The target is a lipocalin-like protein from Enterobacterales.

Target sequence: MKTLIGSWRLESVEYLVNGKRLYPLGERPVGRLVYGENGYMSAILMRSGRKRIGFPSDAFYVRGALFAKCRGLLRYMRASMQGTSYSGRYTCEGNEVTHHIDIASYPDLEGEERVRVIDVDGDRLTIEMQDIAECHGRLVWLREMPVK

Starting minibinder: MNFKNLSFSEIILIATIASYAASLANGDDDDNDEKAIKKLKKFVKKAKKSDDPQKALEKFLKQKRAEISDEEKVKLRAEKVKLIKSL

A model of the two together, with the target as the first chain:
Amino acid sequence: MKTLIGSWRLESVEYLVNGKRLYPLGERPVGRLVYGENGYMSAILMRSGRKRIGFPSDAFYVRGALFAKCRGLLRYMRASMQGTSYSGRYTCEGNEVTHHIDIASYPDLEGEERVRVIDVDGDRLTIEMQDIAECHGRLVWLREMPVK
Amino acid sequence: MNFKNLSFSEIILIATIASYAASLANGDDDDNDEKAIKKLKKFVKKAKKSDDPQKALEKFLKQKRAEISDEEKVKLRAEKVKLIKSL
Repeated sequence: MKTLIGSWRLESVEYLVNGKRLYPLGERPVGRLVYGENGYMSAILMRSGRKRIGFPSDAFYVRGALFAKCRGLLRYMRASMQGTSYSGRYTCEGNEVTHHIDIASYPDLEGEERVRVIDVDGDRLTIEMQDIAECHGRLVWLREMPVK
Repeated sequence: MNFKNLSFSEIILIATIASYAASLANGDDDDNDEKAIKKLKKFVKKAKKSDDPQKALEKFLKQKRAEISDEEKVKLRAEKVKLIKSL
């Protein structure tokens, strides 16, 4: 539990699905995972290099510019499919952490509980998900240094 | 005439959704997003001048379905999105 506390930078995301390796966030995923001493956690995971929306979110309510709005909406939709973020509470039991999701960028995740198998080896955190025998996810995180 | 009695606004909405679906299905990057918006703009201008905008929509939808060329790649991209939301 204490060794899990801190800030972690995403190094890799890999799934094995029916023997095939998939990289849902590409070759250089970006993310931050924070486990607080107070029992809360936050996770942000994204594909790197996502194109800027180029269209302020409040501009959907401004008249005109139909095709600029269409482009912005398409970019929003693509960006939302290229990452996830959530926060909530966490509990640990042995080598398992359970995330109790309270807030999520994809609202359908709110209220879900996600069990993860963890291994902390110094500054390296490995998180594994065993959804089914044929689908296995693995994330590697590196401990971040404190900001001055 | 088609099976639906669509307003012009509904025609534009359907064309927009089809353009998004094809663009998202054809790649993980956004190289084709600009092309999709340009094609949508061209369709809207053509449909405004058309005597039969619903028929123009049907042709546009047929083209968008044809642009989705590889069902295995589409299934893989959908699986990736599902996997991302399981993280």

All structures and outcomes here are computed, so they describe predicted interface quality that no experiment has checked.

## Candidate 1

Y20M ranks better than the start and becomes the working design. In the binder's first helix, Y20 lies against target C70, L73, L74 and M77 and hydrogen-bonds to the C70 backbone. Methionine gives up that bond and the M77 contact but keeps the rest. A flexible, nonpolar side chain probably fits this greasy helical surface more comfortably than a rigid ring.

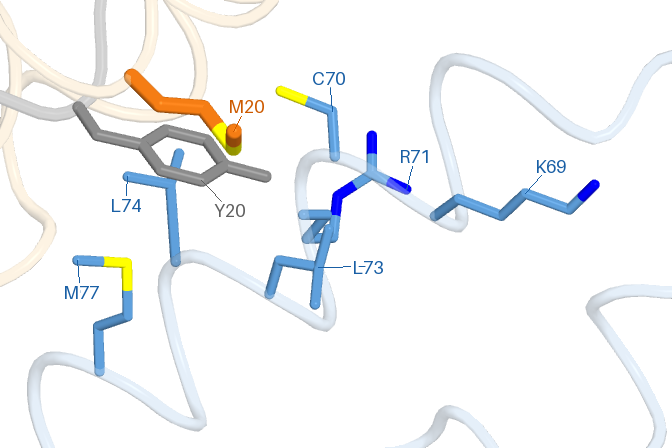
Y20M near target C70, L73, L74 and M77, with the old side chain gray, the new one orange and target residues blue. Here and below, any dashes link polar atoms that lie close in one sampled model; some don't hold up in repeat predictions, and the text doesn't count them.

## Candidate 2

With I12K + D30A + V81I, predicted affinity decreases. Binder K12 reaches target L66, while A30 and I81 keep their predecessors' partners, target K51 and M81. Alanine removes a negative charge beside a basic patch, and contacts with target F67, L22 and Q82 fade elsewhere. Either could matter, but the edits cannot be judged separately.

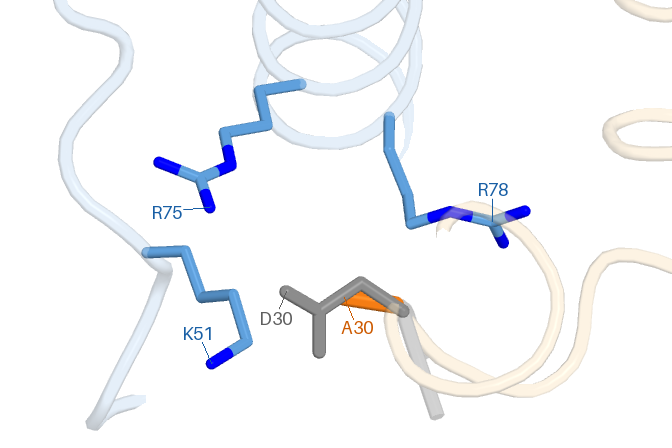
D30A beside target K51, R75 and R78.

## Candidate 3

D28Y + E34Q + L83F ranks far worse. In the binder's second helix, neutral Q34 cannot keep the salt bridge to target R71. In the fourth helix, F83 loses target V17, L22 and the backbone hydrogen bond to Y15. Binder Y28, in a loop, drops a backbone bond to target Q82. All three edits remove something, so the cost may be shared.

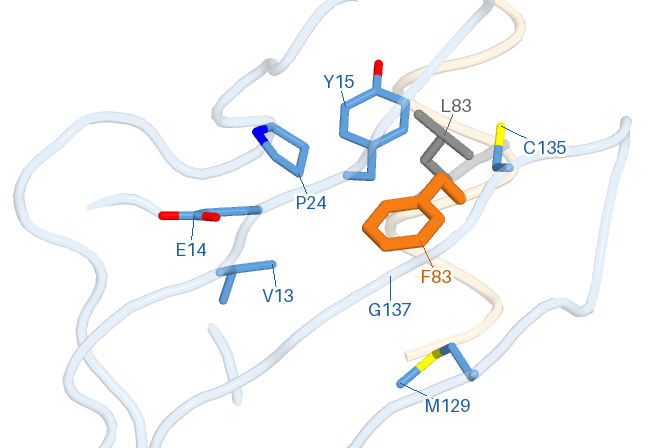
L83F among target Y15, P24, C135 and G137.

## Candidate 4

S23W is predicted to be harmful. Tryptophan covers target L74, M77 and R78, but serine's backbone hydrogen bond to R78 disappears. Binder M20 also loses target C70, and binder L24 loses L74 and R78. The large ring seems to displace its neighbours from the surface they already occupy.

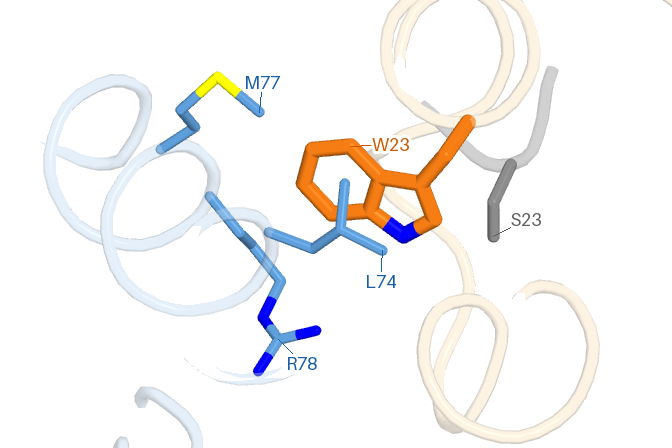
S23W against target L74, M77 and R78.

## Candidate 5

Predicted affinity decreases sharply with D33R + E79S + L83R. No reliable complex emerges, so only the old contacts offer clues. Binder D33 pairs with target R78, which arginine would repel. Binder L83 sits among target Y15, V17, L22 and P24, a nonpolar setting likely to disfavor a charge.

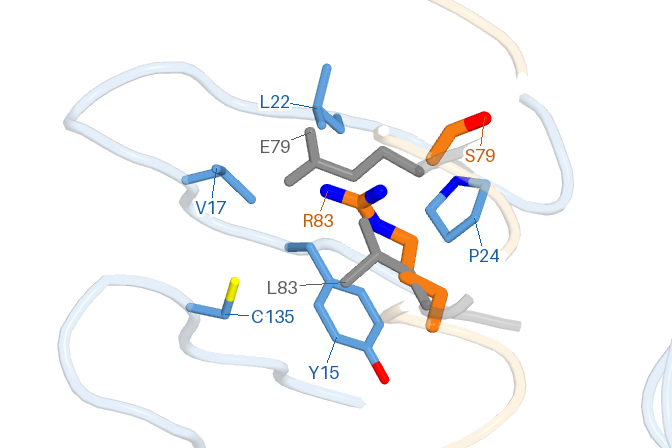
L83R and E79S near target Y15, V17, L22 and P24.

## Candidate 6

M20Y + L24Y + D30Q + L83W is predicted to be very harmful, and the binder's placement is again too uncertain to read. The set undoes the first improvement, removes an acid near target K51 and puts rings where two interface leucines sit. Crowding is plausible but unproven.

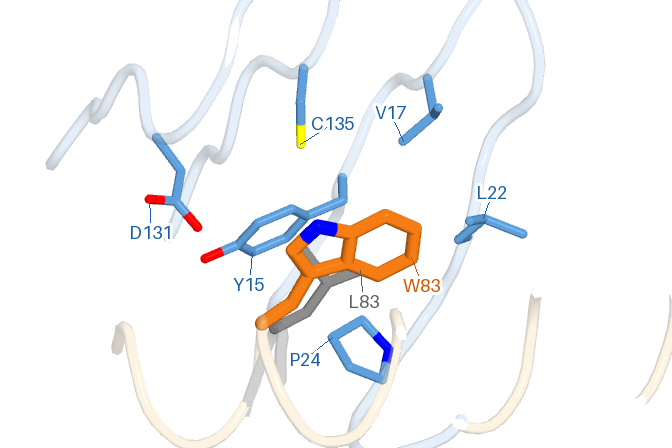
L83W near target Y15, V17, L22 and P24.

## Candidate 7

L24M + D33E + L83A + L87I ranks worse. Binder M24 adds target M81, and E33 forms salt bridges with target K51 and R78. However, A83 is too short to reach target V17 and L22, and the binder's terminal I87 loses target V13, L25 and L139. The thinner hydrophobic packing against the target's sheet may outweigh the gains.

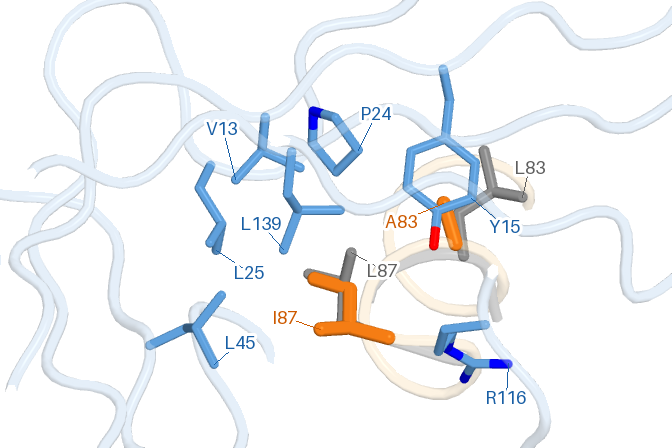
L87I and L83A with target V13, Y15, P24, L25, L45 and L139.

## Candidate 8

Predicted affinity increases with N32E + L76E + E79L + S86N, and all four edits join the working design. In the binder's fourth helix, L79 settles against target V17 and L22, a better chemical match than glutamate. Binder E76 keeps target L22 and gains a salt bridge to target K20. Binder N86 adds a side-chain hydrogen bond to target R114 and touches I132, while E32 only grazes target R78. No single edit can claim the gain.

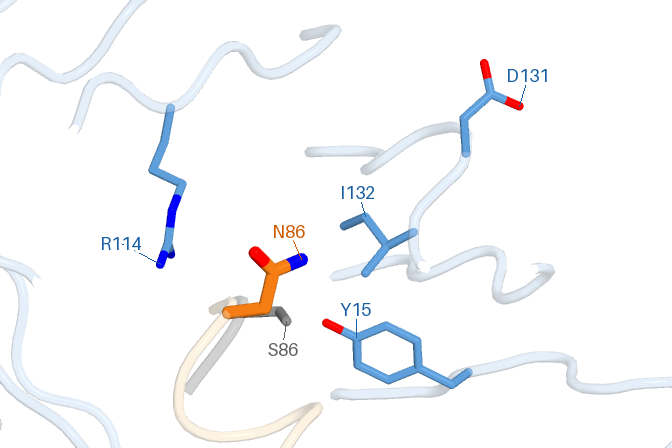
S86N beside target Y15, R114, D131 and I132.

## Candidate 9

D33T + L83I + K85Q ranks better and is carried forward whole. Binder T33 trades a salt bridge to target R78 for a hydrogen bond and lies against R71 and L74. Nearby, binder S23 gains its own hydrogen bond to R78. Binder I83 keeps target Y15 and P24 but loses C135, and Q85 keeps target Y106 without lysine's hydrogen bonds. With so much lost, the contacts do not clearly explain the improvement.

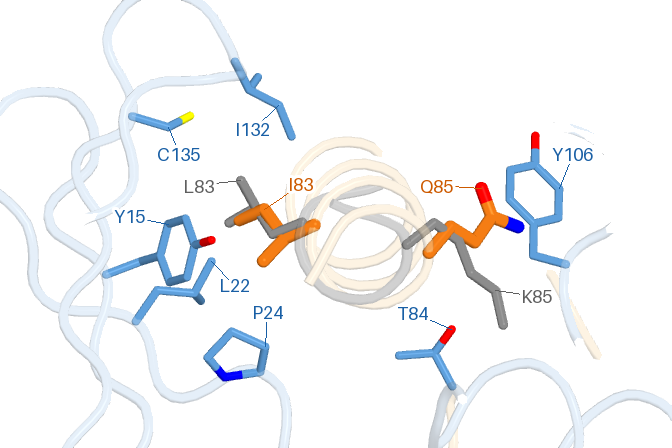
L83I and K85Q near target Y15, P24, Y106 and C135.

## Candidate 10

D29S is predicted to be harmless, with no gain, so the working design keeps aspartate. Either residue in this binder loop merely brushes target R78, which suggests that this charge contributes little. A new salt bridge between binder D28 and target R47 brings no evident benefit.

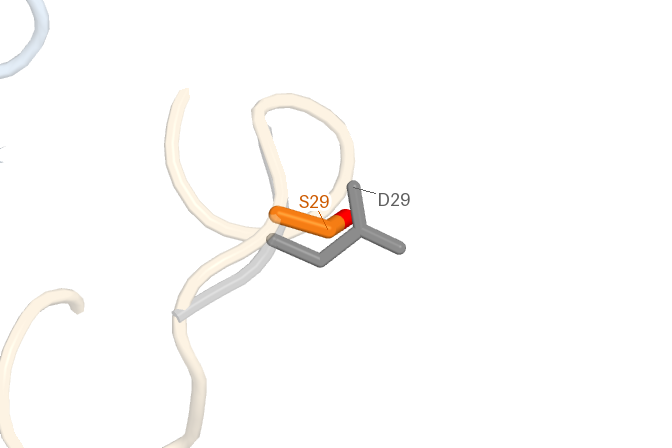
D29S, with no target residue close enough to draw.

## Candidate 11

For L24M + E34S + L40R + L87M, predicted affinity decreases steeply. Binder S34 loses the salt bridges to target R71 and R75. Binder R40 moves from target F67 to L66 and C70, and binder V44 loses F67 too. Binder M24 swaps target M77 for M81, while M87 loses target L139 and the backbone bond to Y86. The second helix's looser grip is one likely cause.

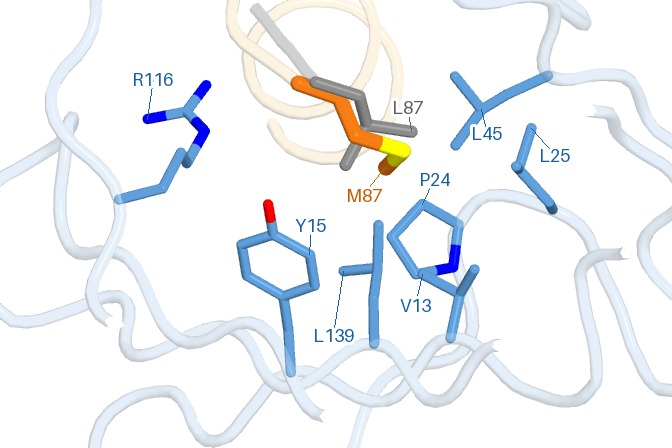
L87M among target V13, Y15, P24, L25, L45 and L139.

## Candidate 12

I84T leaves predicted affinity about the same and is not kept. In the binder's fourth helix, the smaller threonine retains target L25 and G83 but lets go of P24 and Q82. Isoleucine's extra reach appears dispensable.

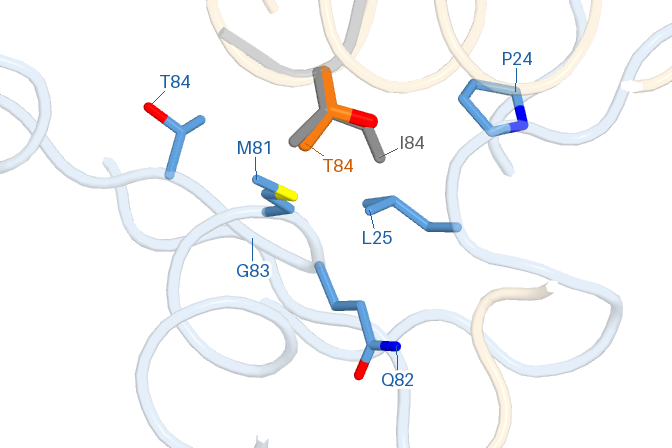
I84T near target P24, L25, Q82 and G83.

## Candidate 13

S69K ranks about level with the working design, which stays as it is. Neither serine nor lysine in this binder loop makes lasting contact with the target, so the added charge has no apparent partner.

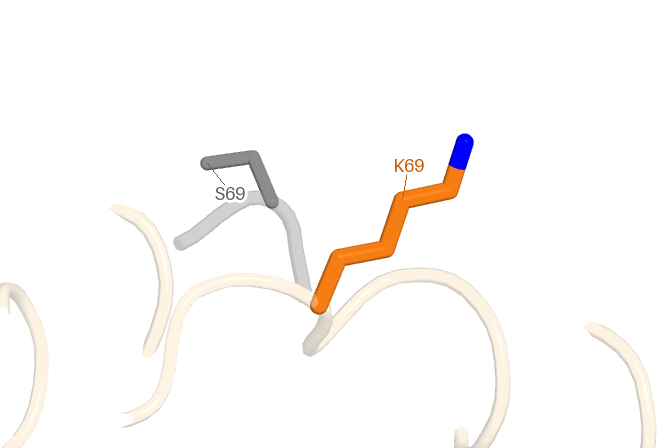
S69K, with no target residue within drawing range.

## Candidate 14

L24F + A36K + I37V ranks far worse. Binder F24 touches target M77 and M81 but leaves L74 and R78, and the hydrogen bonds from binder S23 and G27 to R78 vanish. Binder V37 shifts from target C70 and R71 to F67, while K36 finds no partner. As with S23W, a ring may be disturbing the fit around R78, though here it is not tested alone.

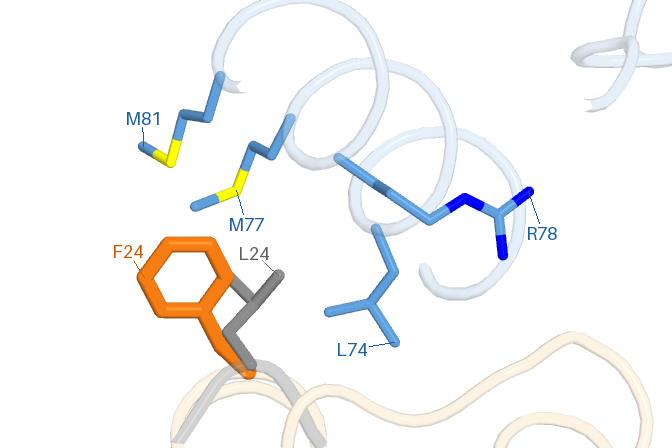
L24F with target L74, M77, R78 and M81.

## Candidate 15

S9K + T16A + I84T is predicted to be harmless but no improvement, and is set aside. Binder position 9 stays clear of the target, A16 loosens the contact with target C70, and binder T84 keeps only target G83. These lost contacts seem to be peripheral.

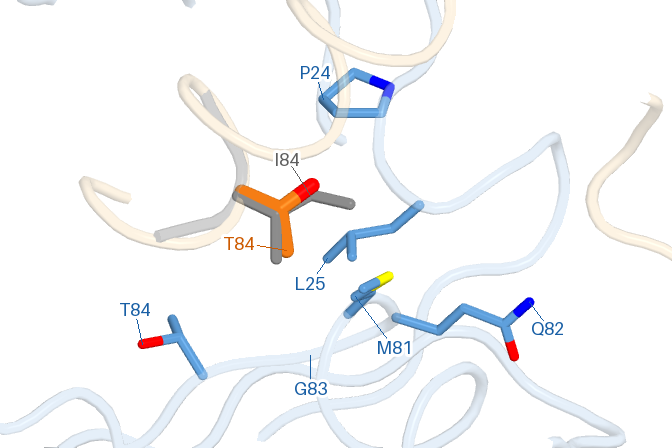
I84T beside target P24, L25, Q82 and G83.

## Candidate 16

With L24Q + E32Y + I84V, predicted affinity decreases. Binder Q24 keeps leucine's partners and adds a hydrogen bond to the backbone of target L74. Binder Y32 only skims target R78, and V84 loses target Q82. Since position 84 tolerates threonine, suspicion falls on the polar amide beside target L74 and M77, or on the lost acid at position 32. The contacts do not settle it.

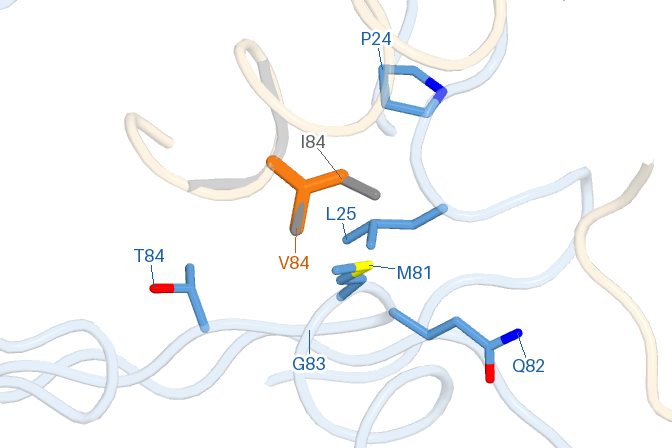
I84V near target P24, L25, Q82 and G83.

## The final design

The best design overall is candidate 9, which carries Y20M + N32E + D33T + L76E + E79L + L83I + K85Q + S86N. It ranks far better than the start and has a confidently predicted interface.

Final sequence: MNFKNLSFSEIILIATIASMAASLANGDDDDETEKAIKKLKKFVKKAKKSDDPQKALEKFLKQKRAEISDEEKVKERALKVKIIQNL

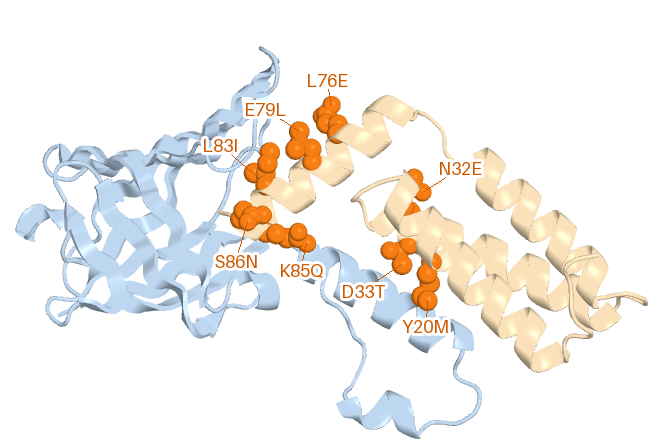
The final complex, with the target pale blue, the binder pale orange and side chains that differ from the start as orange spheres.

## What this target wants

Along the target helix spanning F67 to M81, the predictions favor aliphatic side chains: binder M20, L24, I37, L40 and V44. Methionine over tyrosine at position 20 is the only gain traced to one edit. Position 23 does better with serine than tryptophan, and every replacement of L24 appears in a lower-ranked candidate, though always with other edits.

The target's basic patch calls for acidic and hydrogen-bonding partners. In the favored model, binder D30 pairs with target K51 and R75, and E34 with R71 and R75, while binder S23, G27 and T33 hydrogen-bond to target R78.

Against the target's sheet and nearby loops, the predictions favor binder L79 on target V17, a medium aliphatic residue at 83 on Y15 and P24, and N86 bonded to R114. Binder L87 sits among target V13, Y15, L25, L45 and L139, with its backbone bonded to Y86 and R116.

Binder positions 9, 16, 29, 69 and 84 tolerate the changes tried. The predictions argue against a large ring at 23 and, on the weaker evidence of combined edits, against rings at 24 or 83, arginine at 33, 40 or 83, alanine at 83, and removing the acids at 30 and 34.